# Replacements in a nanobody designed against holo-[acyl-carrier-protein] synthase

The target is holo-[acyl-carrier-protein] synthase from Planctomycetaceae.

Target sequence: MGTSLCETIRIGRLIERHGERFLSRIYTPAEIIACRERTEYLQQFTMYWAIKDATVRAIGPYAGPGLSWREVLVQEDGNYRFEIVLRGELALVADRMKIGKIMVSAAHCRTMATANVIALHESLPAL

Starting nanobody, numbered sequentially along the chain: QVQLVESGGGLVQPGRSLRLSCAASGYTLSYAWIAWYRQAPGKQRELVASILGDDIADYADSVKGRFTISRDNGKNTVYLQMNSLKPEDTAVYYCNVISVDYWGQGTQVTVSS

Modelled complex:
């Protein structure tokens, strides 16, 4: 299980000071577009960071050096239902660990976002 | 077992320098978002500096121009160079992987005449 909590002002300051250098280090181009289209775009960026960070913490201790935040792709259906797509080293790690399902819970308010990620072994029955 | 160990603290006179180190074991710091925090007695813990990857560093306004954060991936270590120290910099300094509960034990910095 991975858990993350992040203040919106922290992400906002990095965007203000570093702009696209910061965003491109963490987010894919598609994620940047998706977040910017929302009125609450800072909260969206913060929530996507929290999801990526929680995913890395749930899986990443078994990955080698060279982890990239962009290897965790966040897709949203508009009802705070999130799909995680893993790429690169994290995808290889997930295959070795026999991960069958990644469950995500995330939320935000004006000042912070939180995420919880649970990776389930493919042999475990769903609850 | 993830461990973060801070070192390099001490008692120094105003205007002097110290270099803090944060060494990790059981965790690779290479692409982590690493921060130094400090906590003075009776105050809340505050962000001092952070580094993301090898090229994005950010600083609290109170330390900008005096402190420099850097990374040595060969030693799996992050540094905080603290120049022109002031009494207001007196605190316990912690390193942390941002947004997780991996904290070091802290190192005391005391700036006193």
């Amino acid at each position: 299980m991975g858990t993350s909590l992040c203040e919106t002002i922290r992400i906002g300051r990095l965007i203000e000071r570093h702009g696209e250098r910061f965003l491109s280090r963490i987010y894919t181009p598609a994620e940047i577009i998706a977040c910017r289209e929302r009125t609450e775009y800072l909260q969206q960026f913060t929530m996507y960071w929290a999801i990526k960070d929680a995913t890395v913490r749930a899986i990443g201790p078994y990955a080698g050096p060279g982890l990239s935040w962009r290897e965790v792709l966040v897709q949203e259906d508009g009802n705070y239902r999130f799909e995680i797509v893993l790429r690169g080293e994290l995808a290889l790690v997930a295959d070795r660990m026999k991960i069958g399902k990644i469950m995500v819970s995330a939320a935000h308010c004006r000042t912070m976002a939180t995420a919880n990620v649970i990776a389930l072994h493919e042999s475990l029955p769903a609850l | 077992q993830v461990q973060l160990v801070e070192s390099g603290g001490g008692l120094v006179q105003p205007g002097r320098s110290l270099r803090l180190s944060c060494a990790a074991s059981g965790y690779t710091l290479s692409y982590a978002w690493i921060a130094w925090y400090r906590q003075a007695p009776g105050k809340q813990r505050e962000l001092v500096a952070s580094i993301l990857g090898d090229d994005i560093a950010d600083y609290a306004d109170s330390v900008k121009g005096r402190f420099t954060i850097s990374r040595d991936n060969g030693k799996n270590t992050v540094y905080l160079q603290m120049n022109s120290l002031k009494p207001e910099d007196t605190a316990v300094y912690y390193c942390n992987v941002i947004s997780v509960d991996y904290w070091g034990q802290g190192t005391q910095v005391t700036v006193s005449s």

All structures and changes in binding described here are computed from predicted interfaces, not measured.

## T28→Y, I98→R and V100→A

Combining T28→Y in CDR1 with I98→R and V100→A in CDR3 lowers predicted affinity. In the starting design, which is the initial baseline, T28 rests against target P65, I98 against target R10 and V100 against target R57. The variant cannot be placed reliably on the target. An arginine at 98 may be repelled by those arginines, although the accompanying replacements could also be responsible.

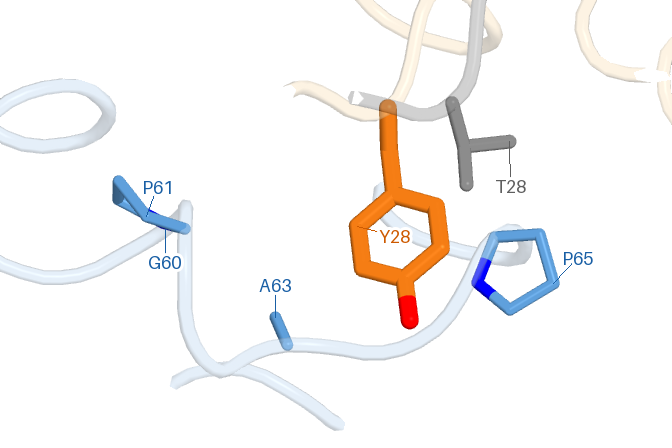
T28→Y near target P61, A63 and P65, with the old side chain in gray, the new one in orange and target residues in blue. In every panel, a dashed line is a polar contact in that particular model; only those that persist from model to model count as bonds in the text.

## Y31→L and W33→D

With Y31→L and W33→D in CDR1, the modelled interaction gets weaker. Baseline Y31 lies against target L67, while W33 fills a largely hydrophobic patch formed by target R10, I11, L14 and W49. No dependable pose emerges for the variant. Putting a small, charged aspartate in place of the indole ring is a plausible cause, since it covers less surface and is costly to bury.

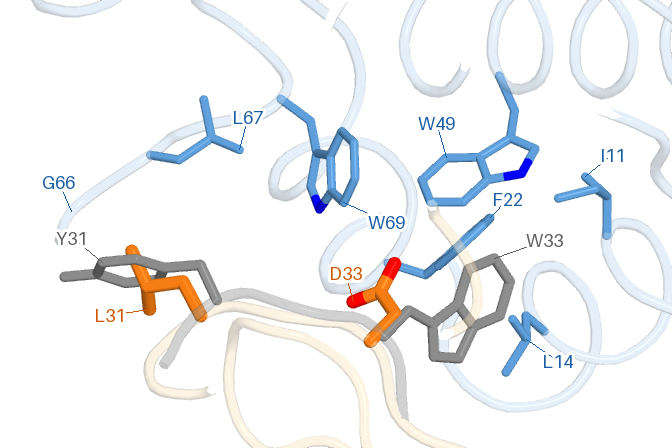
W33→D and Y31→L, overlaid on the baseline pose, with target I11, L14, W49, L67 and W69.

## T28→P, D58→H and I98→L

The variant carrying T28→P, D58→H and I98→L ranks worse. In CDR2, baseline D58 touches target L14 and forms a salt bridge with target R17, which a mostly neutral histidine would not reproduce. Proline also restricts the CDR1 backbone, and leucine changes the shape offered to target R10. The new pose is too uncertain to tell these effects apart.

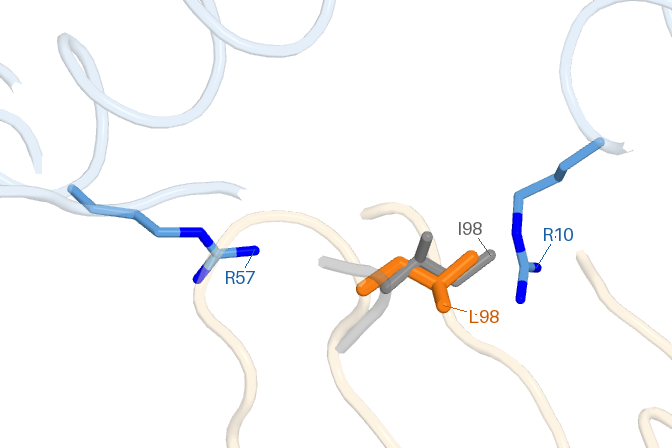
I98→L, overlaid on the baseline pose, beside target R10 and R57.

## D54→T and D55→S

Replacing adjacent CDR2 aspartates, D54→T and D55→S, sends computed binding down. D54 only grazes target R25, but D55 forms salt bridges with target R21 and R25. The variant has no trustworthy pose, and the likeliest explanation is the loss of negative charge opposite these helical arginines.

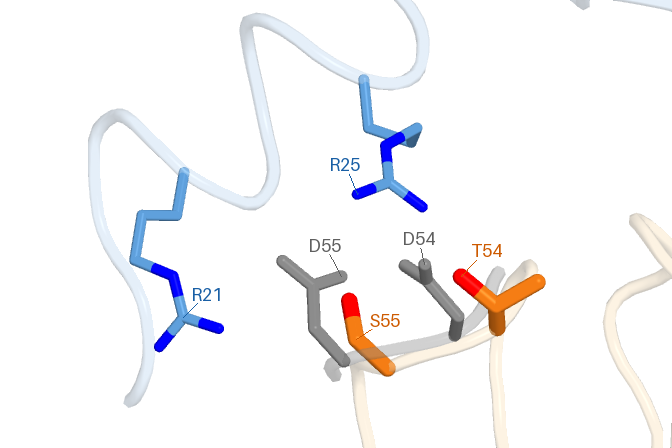
D55→S and D54→T, overlaid on the baseline pose, facing target R21 and R25.

## A57→T

The single CDR2 replacement A57→T raises predicted affinity greatly. The local contact does not explain the gain, as alanine and threonine make the same backbone hydrogen bond to target H18. The differences appear elsewhere: binder W33 now reaches target I26 and W69, and binder S99 meets target V56. The β-branched threonine may steady its strand and help the nanobody seat itself. This variant becomes the baseline.

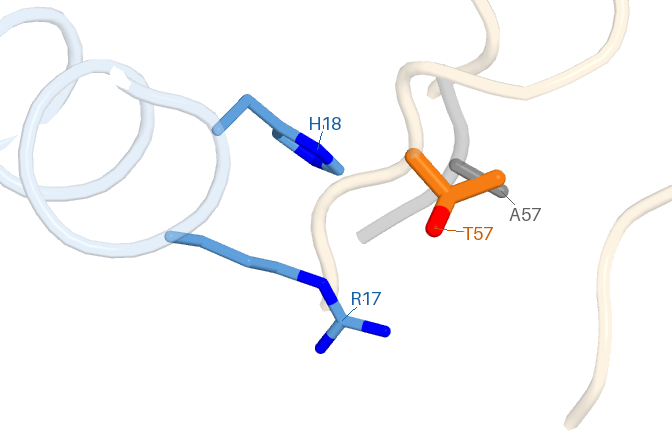
A57→T next to target R17 and H18.

## V100→T

On its own, V100→T in CDR3 ranks worse. The valine brushes target V56, whereas the similarly sized but polar threonine lies against target R57. Binder Y31 moves from target G66 to L67 and W69, and binder W33 gains target R10 but loses F22 and I26. In this background, the loss of hydrophobic contact around W33 may outweigh the gains, and V100 is kept.

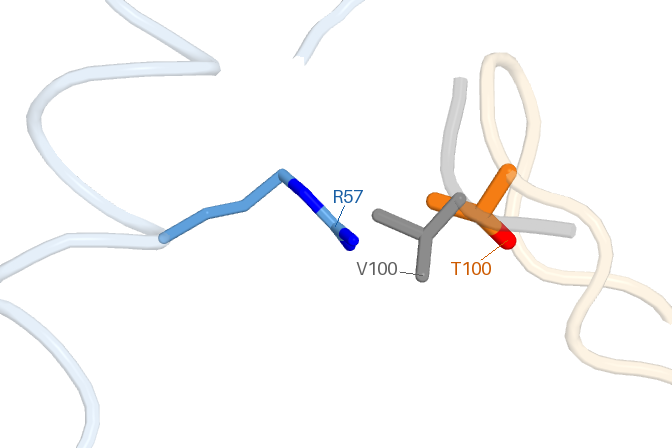
V100→T beside target R57, with the baseline binder overlaid on the variant's pose.

## S50→T, I98→A and S99→M

Together, S50→T in CDR2 and I98→A and S99→M in CDR3 make the modelled interaction much weaker. Baseline S50 has no persistent contact, but I98 leans on target W49, and S99 hydrogen-bonds to target D53 while fitting against V56 and W69. The variant's placement is unresolved. Alanine probably covers less of W49, and methionine adds bulk without a hydroxyl for D53.

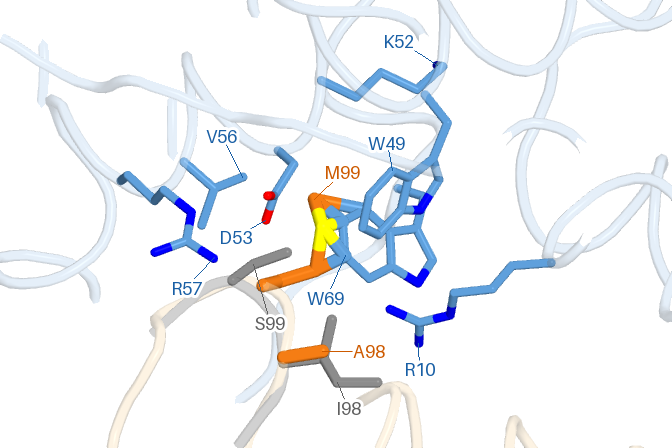
S99→M and I98→A among target W49, D53, V56, R57 and W69.

## Y31→L and I56→N

Computed binding drops sharply with Y31→L and I56→N. Baseline Y31 contacts target G66, while I56 in CDR2 sits among target H18, R21, F22 and R25. Rings and the aliphatic stems of arginines make a good seat for a nonpolar side chain, so a polar asparagine may suit it poorly. With no reliable pose, a contribution from Y31→L cannot be excluded.

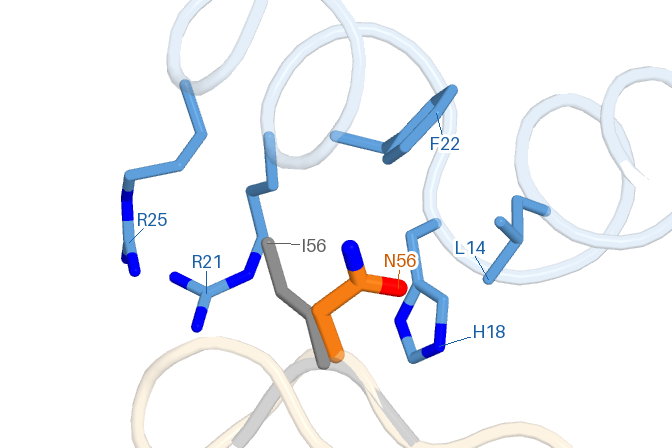
I56→N, overlaid on the baseline pose, among target H18, R21, F22 and R25.

## G53→P and D101→N

The pair G53→P in CDR2 and D101→N in CDR3 ranks far worse and yields no credible pose. The baseline contacts explain little, because G53 only skims target R25 and D101 only skims target R57. Proline may forbid a loop conformation open to glycine, and asparagine removes a negative charge near an arginine.

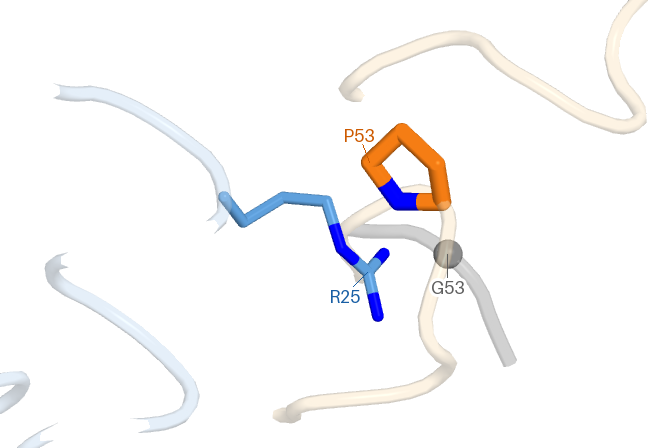
G53→P, overlaid on the baseline pose, near target R25.

## W33→L, L52→I and S99→G

Predicted affinity is much lower after W33→L, L52→I and S99→G. Baseline W33 spans target L14, F22, I26, W49 and W69, and L52 in CDR2 covers the adjoining F22, R25 and I26. Although no firm pose is available, leucine seems too small to take over from the tryptophan. Isoleucine also reshapes the neighbouring contact, and glycine gives up the side-chain hydrogen bond to target D53.

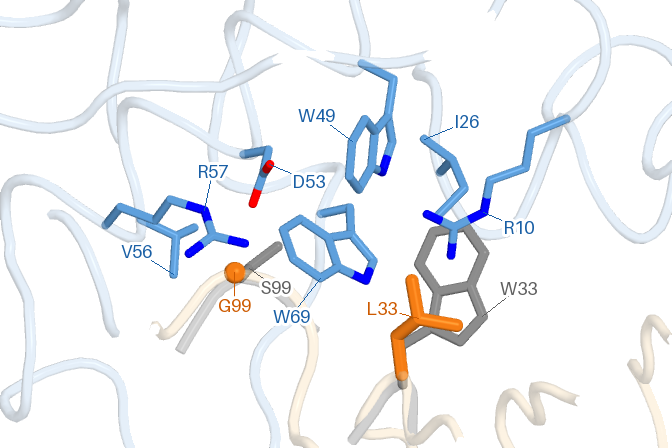
W33→L and S99→G, overlaid on the baseline pose, with target I26, W49, D53, V56 and W69.

## Y27→V, S99→Y and D101→E

With Y27→V, S99→Y and D101→E, computed binding goes down a long way. The pose shifts, and the new contacts look reasonable: V27 in CDR1 reaches target P65, Y99 lies against target V56, L67 and W69, and E101 forms a salt bridge with target R57. The hydrogen bond from position 99 to target D53 is gone, however. The bulky tyrosine may displace the nanobody at a cost that these contacts do not repay.

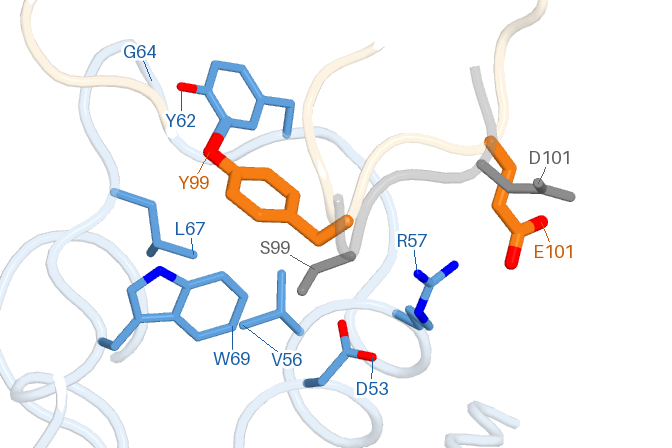
S99→Y and D101→E with target D53, V56, R57, L67 and W69.

## I56→L and S99→G

The modelled interaction gets stronger with I56→L and S99→G. Leucine keeps the isoleucine's contacts with target H18, F22 and R25, though not R21. Glycine trades the serine's contacts for a hydrogen bond between its backbone and that of target L5. Binder Y31 gains target L67, and binder W33 exchanges target F22, I26 and W69 for R10 and I11.

Neither replacement can be credited alone, but the outcome shows that the D53 hydrogen bond is dispensable here. It also suggests that W33→L or L52→I accounts for the earlier loss involving S99→G. Both replacements enter the baseline.

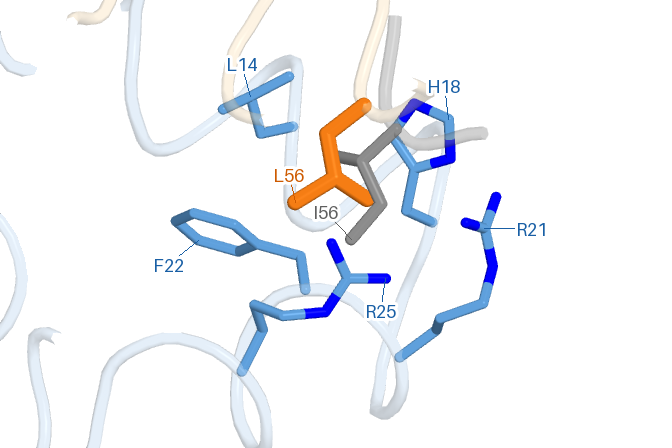
I56→L among target L14, H18, R21, F22 and R25.

## Y31→D, G99→S and V100→T

Introducing Y31→D, G99→S and V100→T gives higher predicted affinity, and the pose shifts. Position 31 leaves target L67 and makes a backbone hydrogen bond to target R25. The restored S99 gives up the backbone link to target L5, hydrogen-bonds to target D53 and W69, and nestles against V56 and W69. T100 makes a backbone hydrogen bond to target R57, where valine simply rested against it. Binder W33 returns from target R10 and I11 to F22, I26 and W69, while binder L52 loses target L14.

Because V100→T alone ranked worse in an earlier background, its effect may depend on its neighbours, or the other replacements may compensate for it. All three are carried into the baseline.

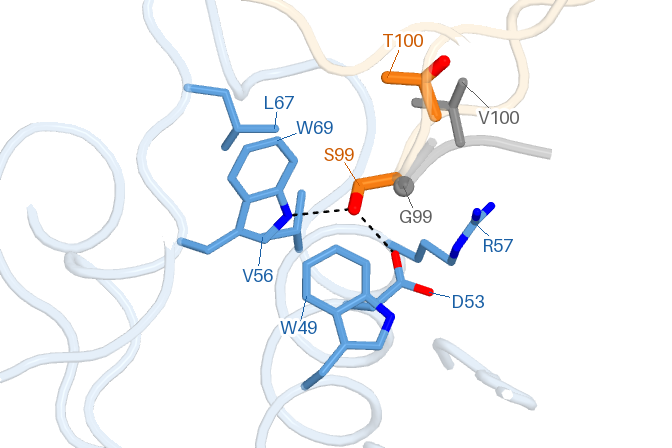
G99→S and V100→T near target D53, V56, R57 and W69, with the previous baseline overlaid on the variant's pose.

## L56→Y and I98→F

The aromatic replacements L56→Y and I98→F weaken the modelled interaction severely. Baseline L56 fits against target H18 and R21, and I98 against target W49. The variant finds no convincing pose, perhaps because rigid rings crowd sites that accommodate smaller aliphatic side chains.

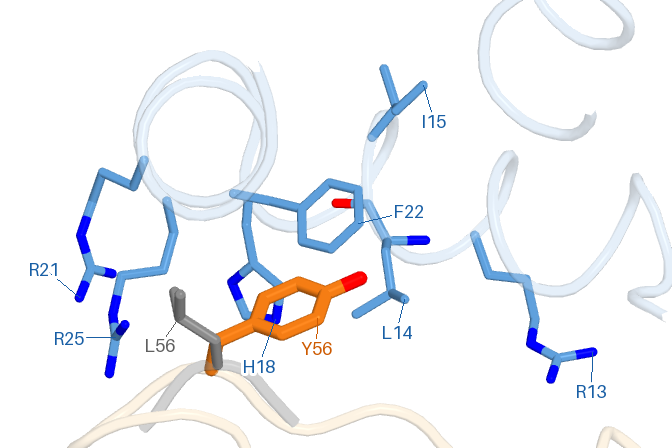
L56→Y, overlaid on the baseline pose, among target L14, H18, R21, F22 and R25.

## D31→T and I98→F

Pairing D31→T with I98→F also ranks far worse. T31 loses the backbone hydrogen bond to target R25 and only brushes target G66 and L67. F98 meets target R10 instead of W49, and binder Y59 loses its backbone hydrogen bond to target R13. The recurrence of I98→F in a large loss points toward a poor fit for the ring, but it is never tested alone.

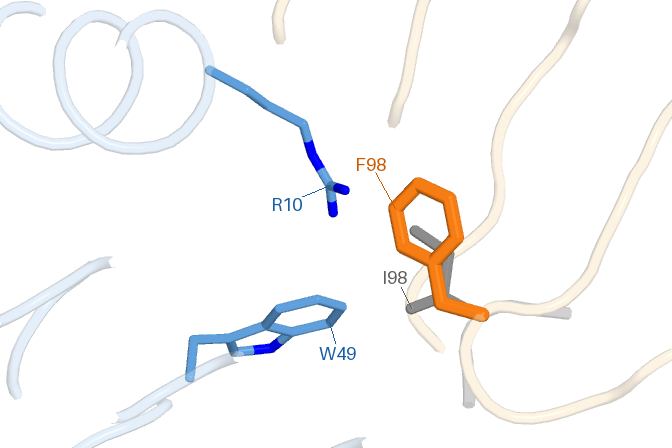
I98→F with target R10 and W49.

## D55→S, L56→H and D58→E

Changing CDR2 by D55→S, L56→H and D58→E lowers predicted affinity markedly. The baseline salt bridges from D55 to target R21 and from D58 to target R13 disappear as the nanobody takes a different pose. S55 now hydrogen-bonds to target D53, H56 moves from target H18 and R21 to I26 and W69, and E58 pairs with target R25. The original spacing of acids around a nonpolar residue appears to match this helical surface better.

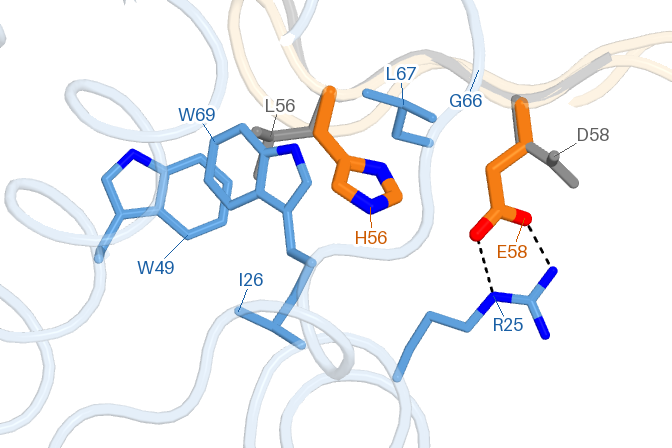
L56→H and D58→E near target R25, I26 and W69, with the baseline binder overlaid on the variant's pose.

## W33→S

The lone replacement W33→S brings computed binding down steeply and leaves the pose undetermined. Serine cannot span target L14, F22, I26, W49 and W69 as the indole does. This variant isolates position 33 and, in agreement with those containing aspartate or leucine there, suggests that the patch needs a large hydrophobic side chain.

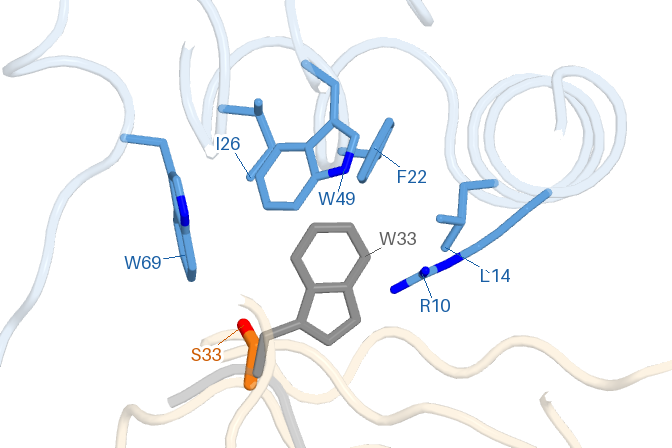
W33→S, overlaid on the baseline pose, with target L14, F22, I26, W49 and W69.

## L52→E, T57→W and D101→Q

The combination of L52→E, T57→W and D101→Q ranks far worse, with no well-defined pose. Each replacement has a plausible cost. Glutamate puts a charge where L52 meets target F22 and I26, even if R25 is nearby. Tryptophan may disturb the backbone hydrogen bond from position 57 to target H18, and glutamine cannot maintain the salt bridge between D101 and target R57.

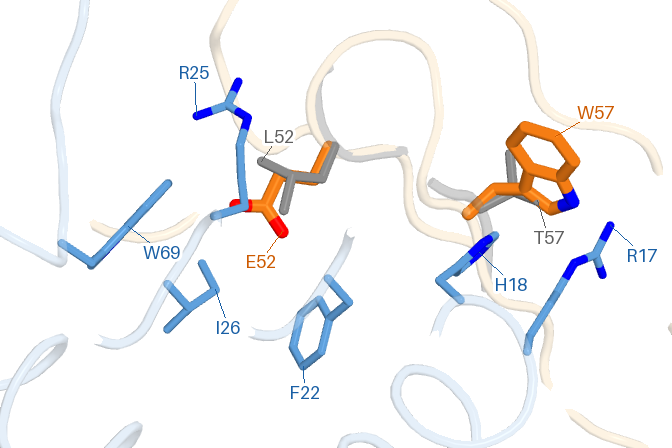
L52→E and T57→W, overlaid on the baseline pose, near target H18, F22, R25 and I26.

## D31→T, T100→N and D101→R

With D31→T, T100→N and D101→R, the modelled interaction is much weaker. T31 again loses the hydrogen bond to target R25 and makes only glancing contact with target P65. N100 loses the backbone hydrogen bond to target R57. R101 hydrogen-bonds to the backbone of that arginine, but the salt bridge is gone, and the like charges probably add to the loss.

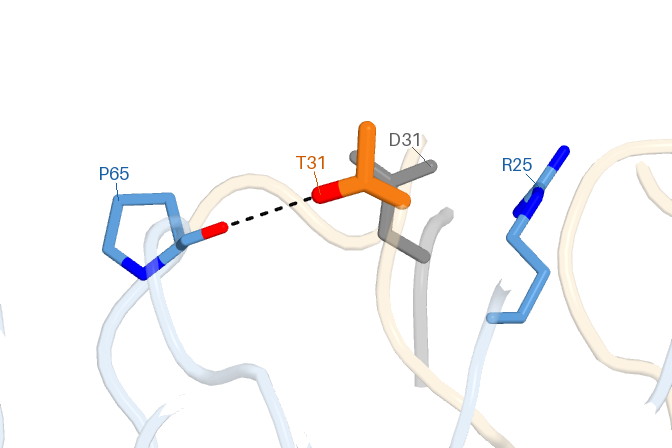
D31→T with target R25 and P65.

## What the predictions favor at this site

The best design is the baseline established by Y31→D, G99→S and V100→T. It ranks far better than the start and has a confidently predicted interface. Its net replacements are Y31→D, I56→L, A57→T and V100→T, of which only A57→T shows a benefit in isolation.

Final nanobody: QVQLVESGGGLVQPGRSLRLSCAASGYTLSDAWIAWYRQAPGKQRELVASILGDDLTDYADSVKGRFTISRDNGKNTVYLQMNSLKPEDTAVYYCNVISTDYWGQGTQVTVSS

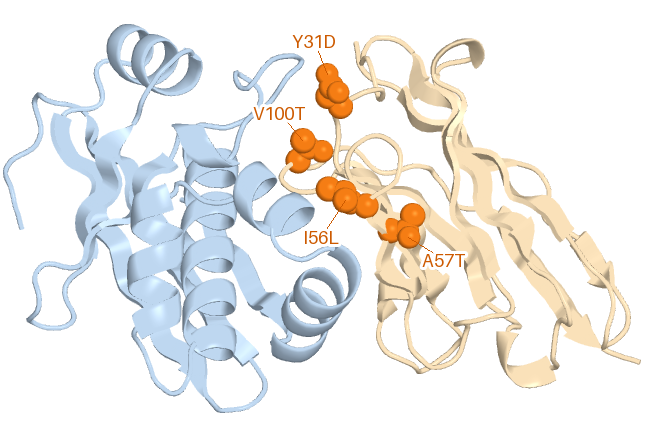
The final complex, with the target in pale blue, the binder in pale orange and side chains that differ from the start as orange spheres.

The predictions favor a hydrophobic centre bordered by acidic residues. Tryptophan at binder position 33 is the best-supported requirement, covering target L14, F22, I26, W49 and W69. Medium-sized aliphatic side chains surround it: L52 against target F22, R25 and I26, L56 against target H18 and R21, and I98 against target W49. Framework L47 adds contact with target R10.

At the border, binder D55, D58 and D101 pair with target R21, R13 and R57, respectively. The backbones of binder D31, T57, Y59 and T100 hydrogen-bond to target R25, H18, R13 and R57, in that order. Threonine is preferred over alanine at 57, and position 99 suits a small residue, either serine reaching target D53 and W69 or, in a suitable background, glycine.

The clearest thing to avoid is shrinking W33. The predictions also disfavor neutralizing or reversing the acidic border, putting polar residues at 52 or 56, and adding bulk at 56, 98 or 99, although these cautions rest on variants with several replacements made together.